Target: the trehalose utilisation protein from Bacillales.

Target sequence: MKSIYAIVGDYYHAEEPIRQSLNLAMKPLIDSGSYTLEYISAEELMERLATKPAAVILFKEDRINPKDEIIQSWLTEDISAAIVRYVEEGGGFLNWHSGLASYPPDSAFVNMLRGYFISHPPKNQVVRYQGTLPLDNSKEGSKEITFEIMDEHYFVSCDEANTSVFLRSASIDGSSIAGWQHPFGQGKVCCVTPAHNKEGLLHDSMIELLQSSVQAVL

Starting nanobody, numbered sequentially along its chain: QVQLVESGGGLVQAGGSLRLSCAASGFTSPRRYPRWYRQAPGKEREWVAAIIWSTGETYYADSVKGRFTISRDNAKNTVYLQMNSLKPEDTAVYYCNVREYLGNNLWRAYWGQGTQVTVSA

In silico complex, binder last:
Amino acid sequence: MKSIYAIVGDYYHAEEPIRQSLNLAMKPLIDSGSYTLEYISAEELMERLATKPAAVILFKEDRINPKDEIIQSWLTEDISAAIVRYVEEGGGFLNWHSGLASYPPDSAFVNMLRGYFISHPPKNQVVRYQGTLPLDNSKEGSKEITFEIMDEHYFVSCDEANTSVFLRSASIDGSSIAGWQHPFGQGKVCCVTPAHNKEGLLHDSMIELLQSSVQAVL
Amino acid sequence: QVQLVESGGGLVQAGGSLRLSCAASGFTSPRRYPRWYRQAPGKEREWVAAIIWSTGETYYADSVKGRFTISRDNAKNTVYLQMNSLKPEDTAVYYCNVREYLGNNLWRAYWGQGTQVTVSA
């Protein structure tokens, strides 16, 4: 039985819909008896990494108090280094939606992710996601996925030369990379940009994408 | 005390060019992430371009890629936005924004007062 830890929720993203989405996506893995899913706090992460979980899932931006004049971040240099080392030594890391946001783009953490959030328009849009599922056993070929949600359209910067892009997004506001994955040391990294809203998070195709993305880092 | 002063706005015909400047003073950290935003009348503010101060790496909104260039001059503590092939749709107030890392997991964000760019047909 291998542990998977999830850190979800921040100032702009309520935890409950995120947990609902991830619980649905994880159900087959948990029902198989191979994995457990545990929701932990950001403050616990250093201690929990020492237990060598199979994967860590992050849906949390760096800023604790984004409306204040002086903003406190949660990701210290020590935590950043610990995450990078954990993945280099064989851990899996799924970085989801706001897990891409507000982290310093020149940090070791963002270097490991090979991409980061730049912006989103203030209005929700119909966002079309198109690409393939990031399966851990892709010898049988790539499964295509296409879906639309009314949601925030995340625009990211991605180091395309050093990663494998599997998903792209488009709306009236433009287009962006929306999913990428790569090995990192002995471990694996996967990043996906959807979704902010409950309806997007619980969309059947979003659940399918999320399930495949977790499997891709195991 | 940090101050950001934008300049370089004005009236220009479509197809023309302008160079905006954001002169900064009072920063204590080289870990800065300058950005340009713009806001057209009746619209919400939108991001345009960003630069990592320490590395010089740049990023652009799709609507301006290939036409606009963000840069910085380390010695002058100044961020620039070179705007070429201007279109009437680029008409907006342009704002300089800087997010500065202060150490100890603390950050501060600063905004300039904006400079008007008007692109006539």

All structures and binding changes described here are computed predictions, not laboratory measurements.

## Trial 1

Problem: How does the starting binder respond to p.Tyr59Arg/p.Asn105Pro, in CDR2 and CDR3?

Solution: Predicted binding is weaker, so the starting design remains the current lead. Arg59 gains a hydrogen bond to target Ser157 but loses tyrosine's packing against target Tyr116. Proline keeps only part of asparagine's backbone bonding to target Ser73 and leaves target Thr76. Nearby CDR3 contacts also shift, and neither substitution can be blamed alone.

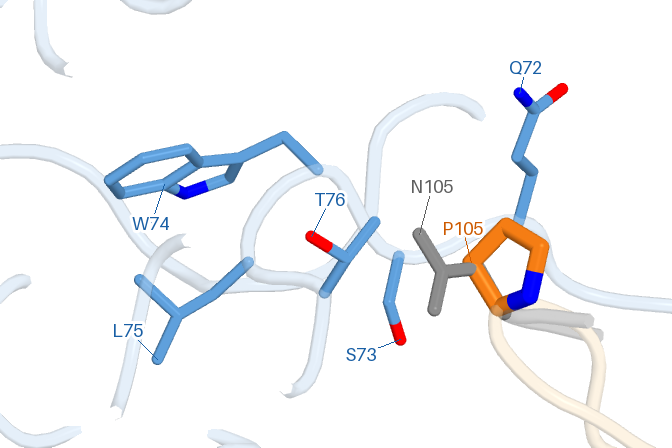
The p.Asn105Pro substitution, old side chain gray and new orange, with target residues Gln72 to Thr76 in blue. In every panel, a dashed line is a polar contact in that particular model; the text follows the consensus of the predictions, so the two can differ.

## Trial 2

Problem: What does p.Tyr59Trp do in CDR2?

Solution: It makes a better predicted binder, which becomes the current lead. Tyrosine rests against target Tyr116 and Ser157. Tryptophan keeps that packing, hydrogen-bonds to both and also reaches target Pro105 and Ile118. Its larger ring probably covers this partly nonpolar patch more fully.

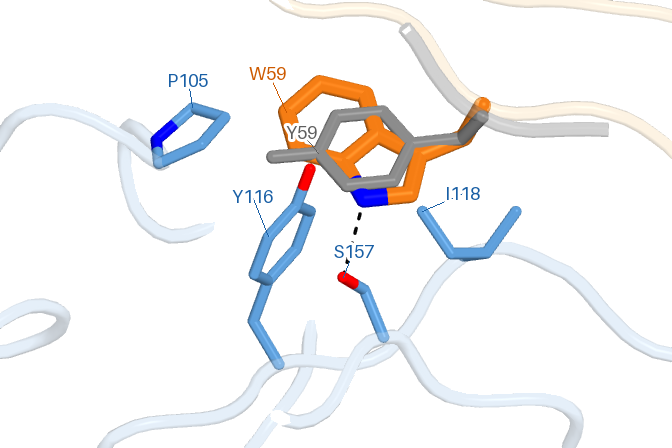
The p.Tyr59Trp substitution with target Pro105, Tyr116, Ile118 and Ser157.

## Trial 3

Problem: What follows when p.Ser54Arg adds a positive charge to CDR2?

Solution: Predicted binding is about the same, and serine stays. Serine only grazes target Asp106, whereas arginine forms a salt bridge with it. The cost of desolvating the charges may offset their attraction.

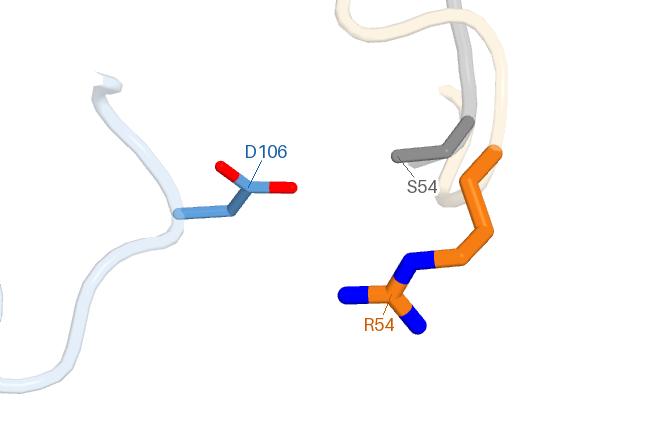
The p.Ser54Arg substitution with target Asp106.

## Trial 4

Problem: Does the conservative CDR3 substitution p.Arg108Lys matter?

Solution: It is computed to be neutral and is not kept. Like arginine, lysine lies against target Ile70, and it adds packing and a salt bridge with target Glu69. An extra contact need not bring a predicted gain.

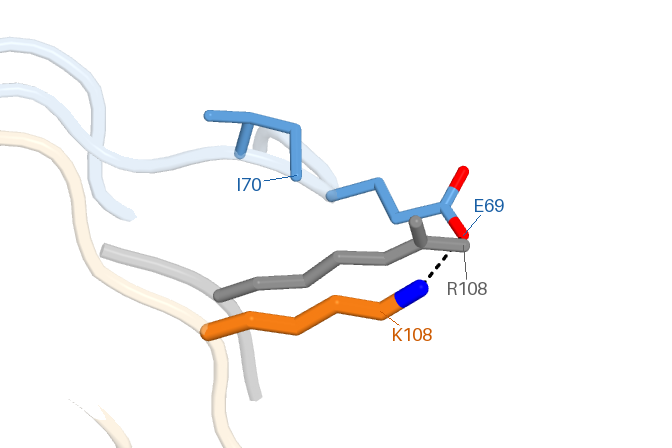
The p.Arg108Lys substitution with target Glu69 and Ile70.

## Trial 5

Problem: How does the CDR3 pair p.Asn105Met/p.Arg108His fare?

Solution: Predicted binding is far weaker, and the pair is dropped. In the current lead, Asn105 hydrogen-bonds to target Ser73 and Arg108 meets target Ile70. Methionine lacks asparagine's side-chain amide, which may matter, but the variant cannot be placed reliably on the target.

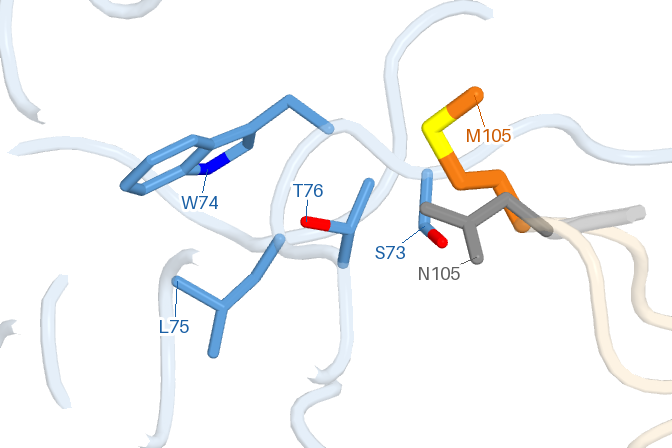
The p.Asn105Met substitution with target Ser73 to Thr76.

## Trial 6

Problem: What happens when p.Arg99Ile/p.Arg108Ala removes two charges from CDR3?

Solution: Predicted binding hardly changes, and the current lead stands. Ile99 loses arginine's hydrogen bond to the backbone of target Ser102, while Ala108 merely brushes target Glu69 and Ile70. Neither arginine appears essential.

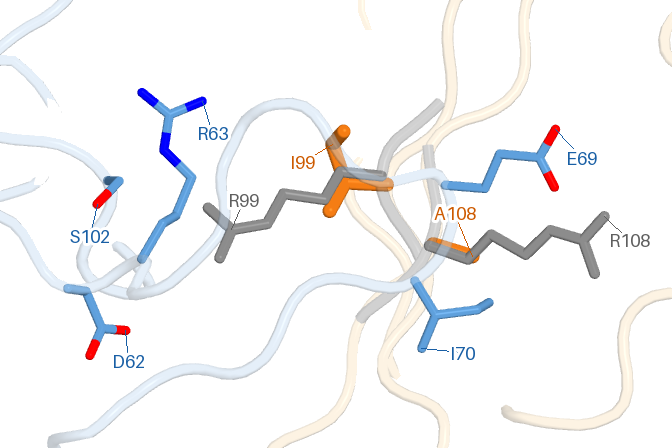
The p.Arg99Ile/p.Arg108Ala pair with target Arg63, Glu69, Ile70 and Ser102.

## Trial 7

Problem: What is the effect of p.Tyr33Asn/p.Asn105His, in CDR1 and CDR3?

Solution: The variant is a much poorer predicted binder and is set aside. It gives up the Tyr33 ring, which lies against target Pro105 and Asp106, and the Asn105 amide beside target Ser73. Either loss could matter, and the new contacts are uncertain.

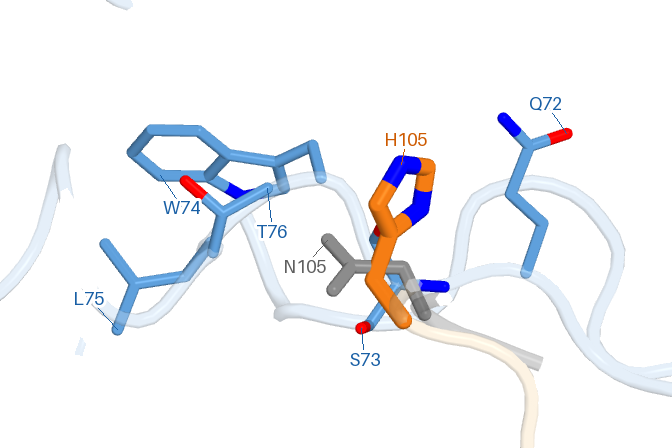
The p.Asn105His substitution with target Gln72 to Thr76.

## Trial 8

Problem: How does p.Arg99Val behave alone in CDR3?

Solution: It leaves predicted binding essentially unchanged and is not adopted. Valine makes no lasting target contact, which again suggests that arginine's hydrogen bond to target Ser102 is dispensable.

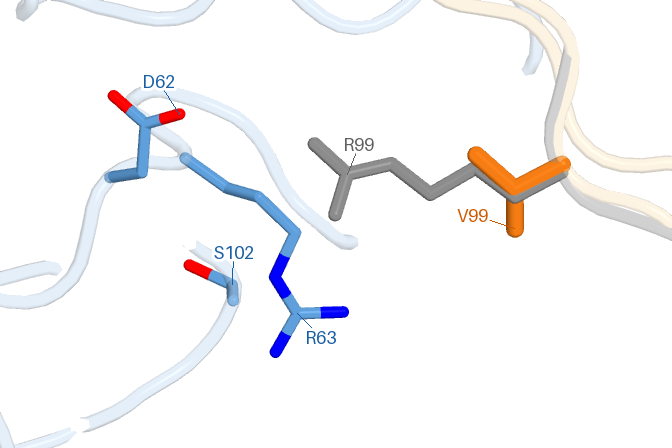
The p.Arg99Val substitution with target Asp62, Arg63 and Ser102.

## Trial 9

Problem: What comes of p.Arg31Tyr/p.Arg108His, in CDR1 and CDR3?

Solution: The pair is predicted to diminish binding greatly and is discarded. Tyrosine cannot reproduce Arg31's salt bridge to Glu77 on a target helix. However, the binder's contact with target Ile70 may also suffer at position 108, and no dependable pose separates these possibilities.

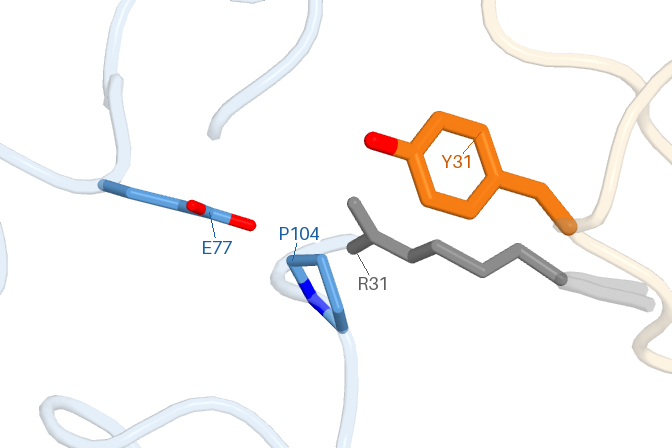
The p.Arg31Tyr variant laid onto the earlier design's pose, with target Glu77 and Pro104.

## Trial 10

Problem: How do the adjacent CDR3 substitutions p.Asn105Arg/p.Leu106Met fare?

Solution: They are computed to be strongly unfavorable and are not kept. Asn105 and Leu106 follow a target loop, with leucine against its Ile70 and Gln72. Longer side chains may disturb that fit, although the modelled complex is too uncertain to show how.

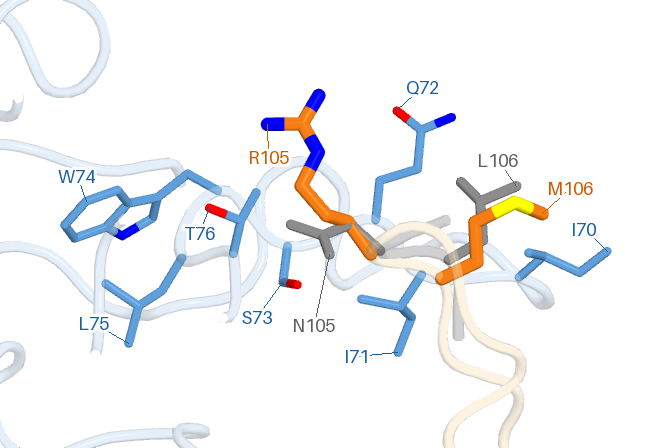
The p.Asn105Arg/p.Leu106Met pair with target Ile70 to Thr76.

## Trial 11

Problem: What if p.Arg99Phe/p.Arg108Tyr puts two aromatic rings into CDR3?

Solution: Predicted binding is weaker, so both arginines stay. Phe99 trades the bond to target Ser102 for packing against target Ile71, and Tyr108 meets target Glu69 as well as Ile70. These contacts do not explain the decline.

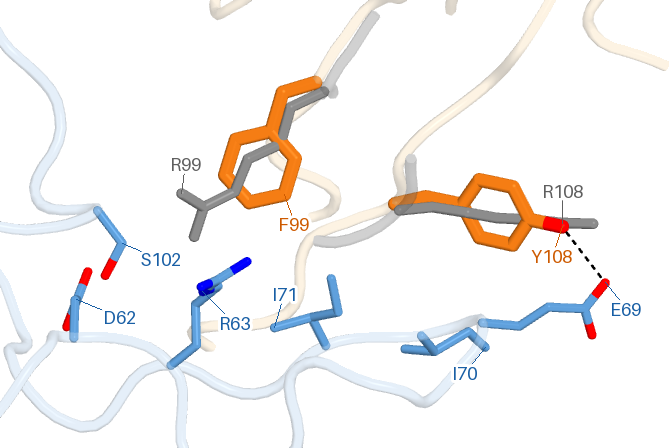
The p.Arg99Phe/p.Arg108Tyr pair with target Glu69, Ile70, Ile71 and Ser102.

## Trial 12

Problem: What does p.Arg108Pro do on its own in CDR3?

Solution: It gives a far poorer predicted binder with no reliable placement, and is dropped. Alanine was tolerated here despite scarcely meeting target Ile70, so lost packing is an unlikely cause. Proline's constrained backbone more probably distorts the loop.

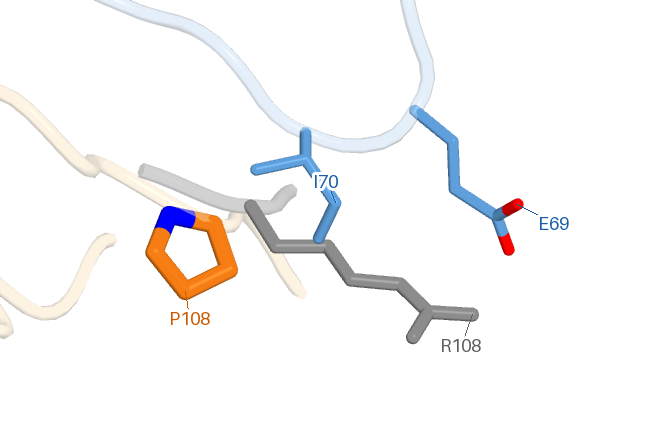
The p.Arg108Pro substitution with target Glu69 and Ile70.

## Trial 13

Problem: How does CDR3 respond to p.Arg99Gly/p.Leu106Ile?

Solution: Predicted binding is much weaker, and the current lead holds. The variant's position on the target is unclear. Since other substitutions shed Arg99's hydrogen bond harmlessly, glycine may instead loosen the loop, or isoleucine may fit target Ile70 and Gln72 less well than leucine.

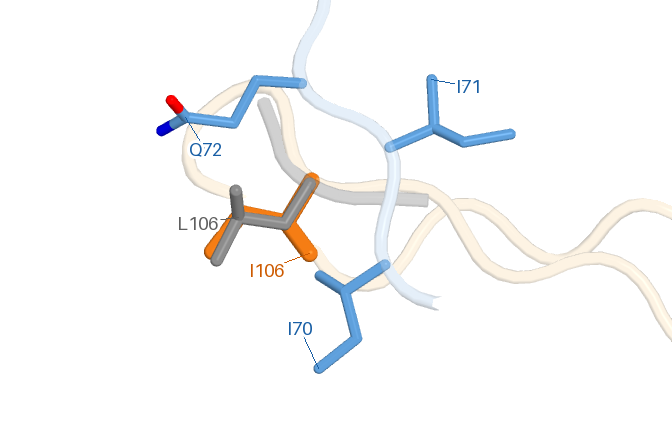
The p.Leu106Ile substitution with target Ile70, Ile71 and Gln72.

## Trial 14

Problem: What results from p.Tyr33Pro/p.Asn105Leu, in CDR1 and CDR3?

Solution: This pair is computed to be highly unfavorable and is left behind. The nonpolar replacements cannot supply the side-chain hydrogen bonds from Tyr33 to target Asp106 and from Asn105 to target Ser73. That is a plausible cause, but there is no trustworthy pose to check it against.

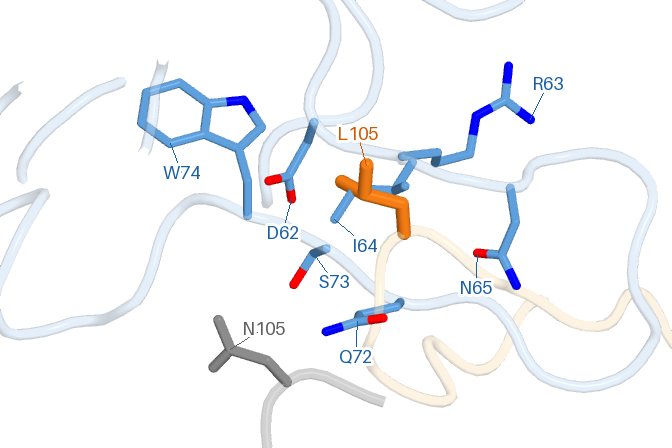
The p.Asn105Leu variant laid onto the earlier design's pose, with target Asp62 to Asn65 and Gln72 to Trp74.

## Trial 15

Problem: What happens when p.Trp59Arg/p.Asn105Lys adds positive charges to CDR2 and CDR3?

Solution: The pair is predicted to diminish binding and is not retained. Arg59 only skims target Tyr116, losing tryptophan's broad coverage. Lys105 preserves the backbone bonds to target Ser73 and the contact with target Thr76, but not asparagine's side-chain bond. Both losses may contribute.

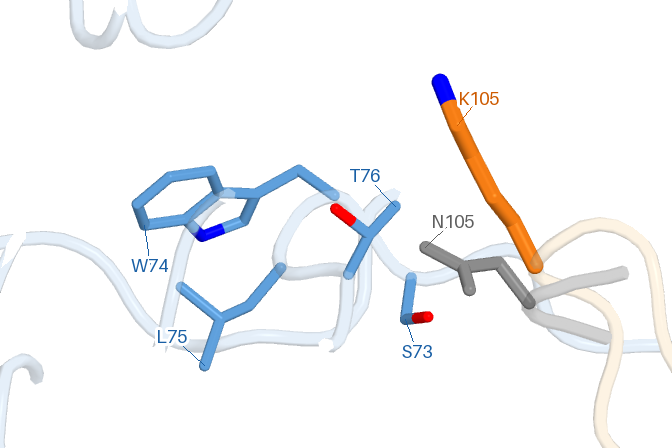
The p.Asn105Lys substitution with target Ser73 to Thr76.

## Trial 16

Problem: How does the CDR3 pair p.Arg99Tyr/p.Arg108Lys compare with the current lead?

Solution: Predicted binding is stronger, and both substitutions are carried forward. Lys108 keeps contact with target Ile70 and adds a salt bridge to target Glu69. Tyr99 loses the bond to target Ser102 and lightly touches target Arg63 and Ile71. Lysine alone was neutral, so tyrosine or the combination seems responsible, although tyrosine's faint contacts do not show why.

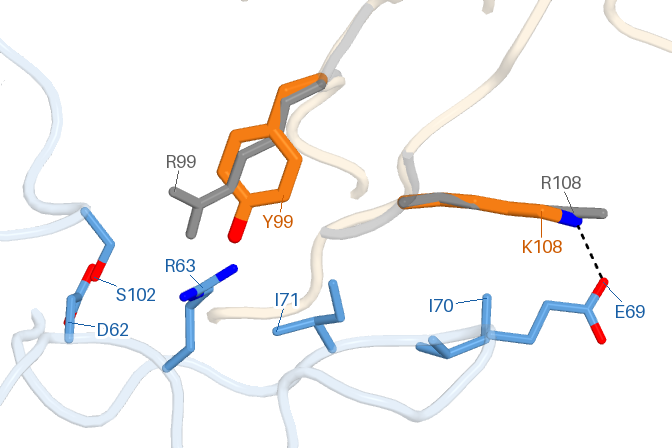
The p.Arg99Tyr/p.Arg108Lys pair with target Arg63, Glu69, Ile70, Ile71 and Ser102.

## Trial 17

Problem: What is the effect of p.Ser54Arg/p.Ala109Asn, in CDR2 and CDR3?

Solution: The pair is predicted to boost binding and joins the current lead. Arg54 turns serine's glancing contact with target Asp106 into a salt bridge. Asn109 brushes target Glu69 and Ile71, where alanine had no stable contact. Arg54 alone was neutral in an earlier background and Asn109 is untested alone, so neither takes sole credit.

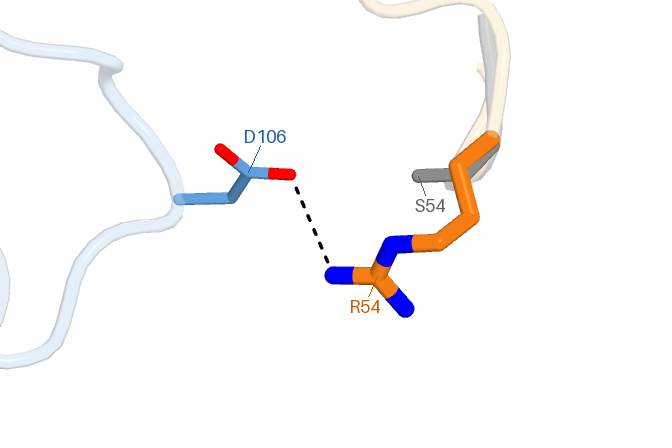
The p.Ser54Arg substitution with target Asp106.

## What the target wants

The best design carries p.Ser54Arg/p.Tyr59Trp/p.Arg99Tyr/p.Arg108Lys/p.Ala109Asn. It is a far better predicted binder than the start, with a confidently modelled interface.

Final sequence: QVQLVESGGGLVQAGGSLRLSCAASGFTSPRRYPRWYRQAPGKEREWVAAIIWRTGETWYADSVKGRFTISRDNAKNTVYLQMNSLKPEDTAVYYCNVYEYLGNNLWKNYWGQGTQVTVSA

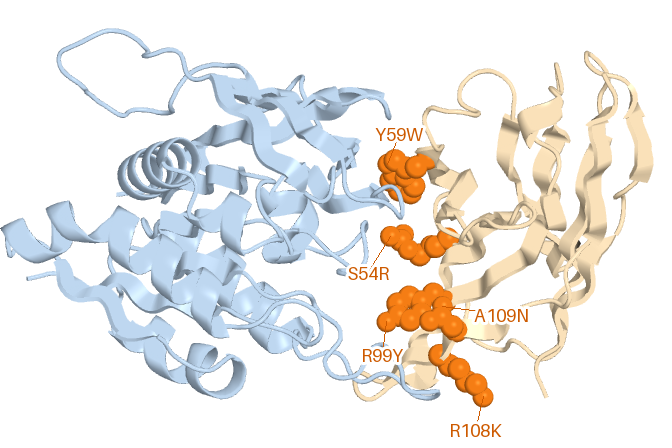
The whole final complex, target pale blue and binder pale orange, with side chains that differ from the start as orange spheres.

The predictions favor a large aromatic side chain at binder position 59, covering target Pro105, Tyr116, Ile118 and Ser157. Tryptophan there is the only substitution that helps when tried alone. They also favor keeping binder Asn105, Leu106 and Trp107, which combine backbone hydrogen bonds, a small amide and nonpolar packing along the target loop from Ile70 to Thr76.

In CDR1, the favored designs retain positive Arg31 opposite target Glu77 and aromatic Tyr33 against target Pro105 and Asp106. Binder Ile52 shares that patch, while framework Trp47 covers target Ile118 and Ser119. Positive side chains at binder positions 54 and 108 pair with target Asp106 and Glu69, respectively, but their predicted gains come only in combination: Arg54 with Asn109, and Lys108 with Tyr99.

The predictions argue clearly against proline at binder position 108. They also discourage arginine at 59, histidine at 108 and replacing binder Arg31, Tyr33, Asn105 or Leu106, though that evidence comes entirely from paired substitutions.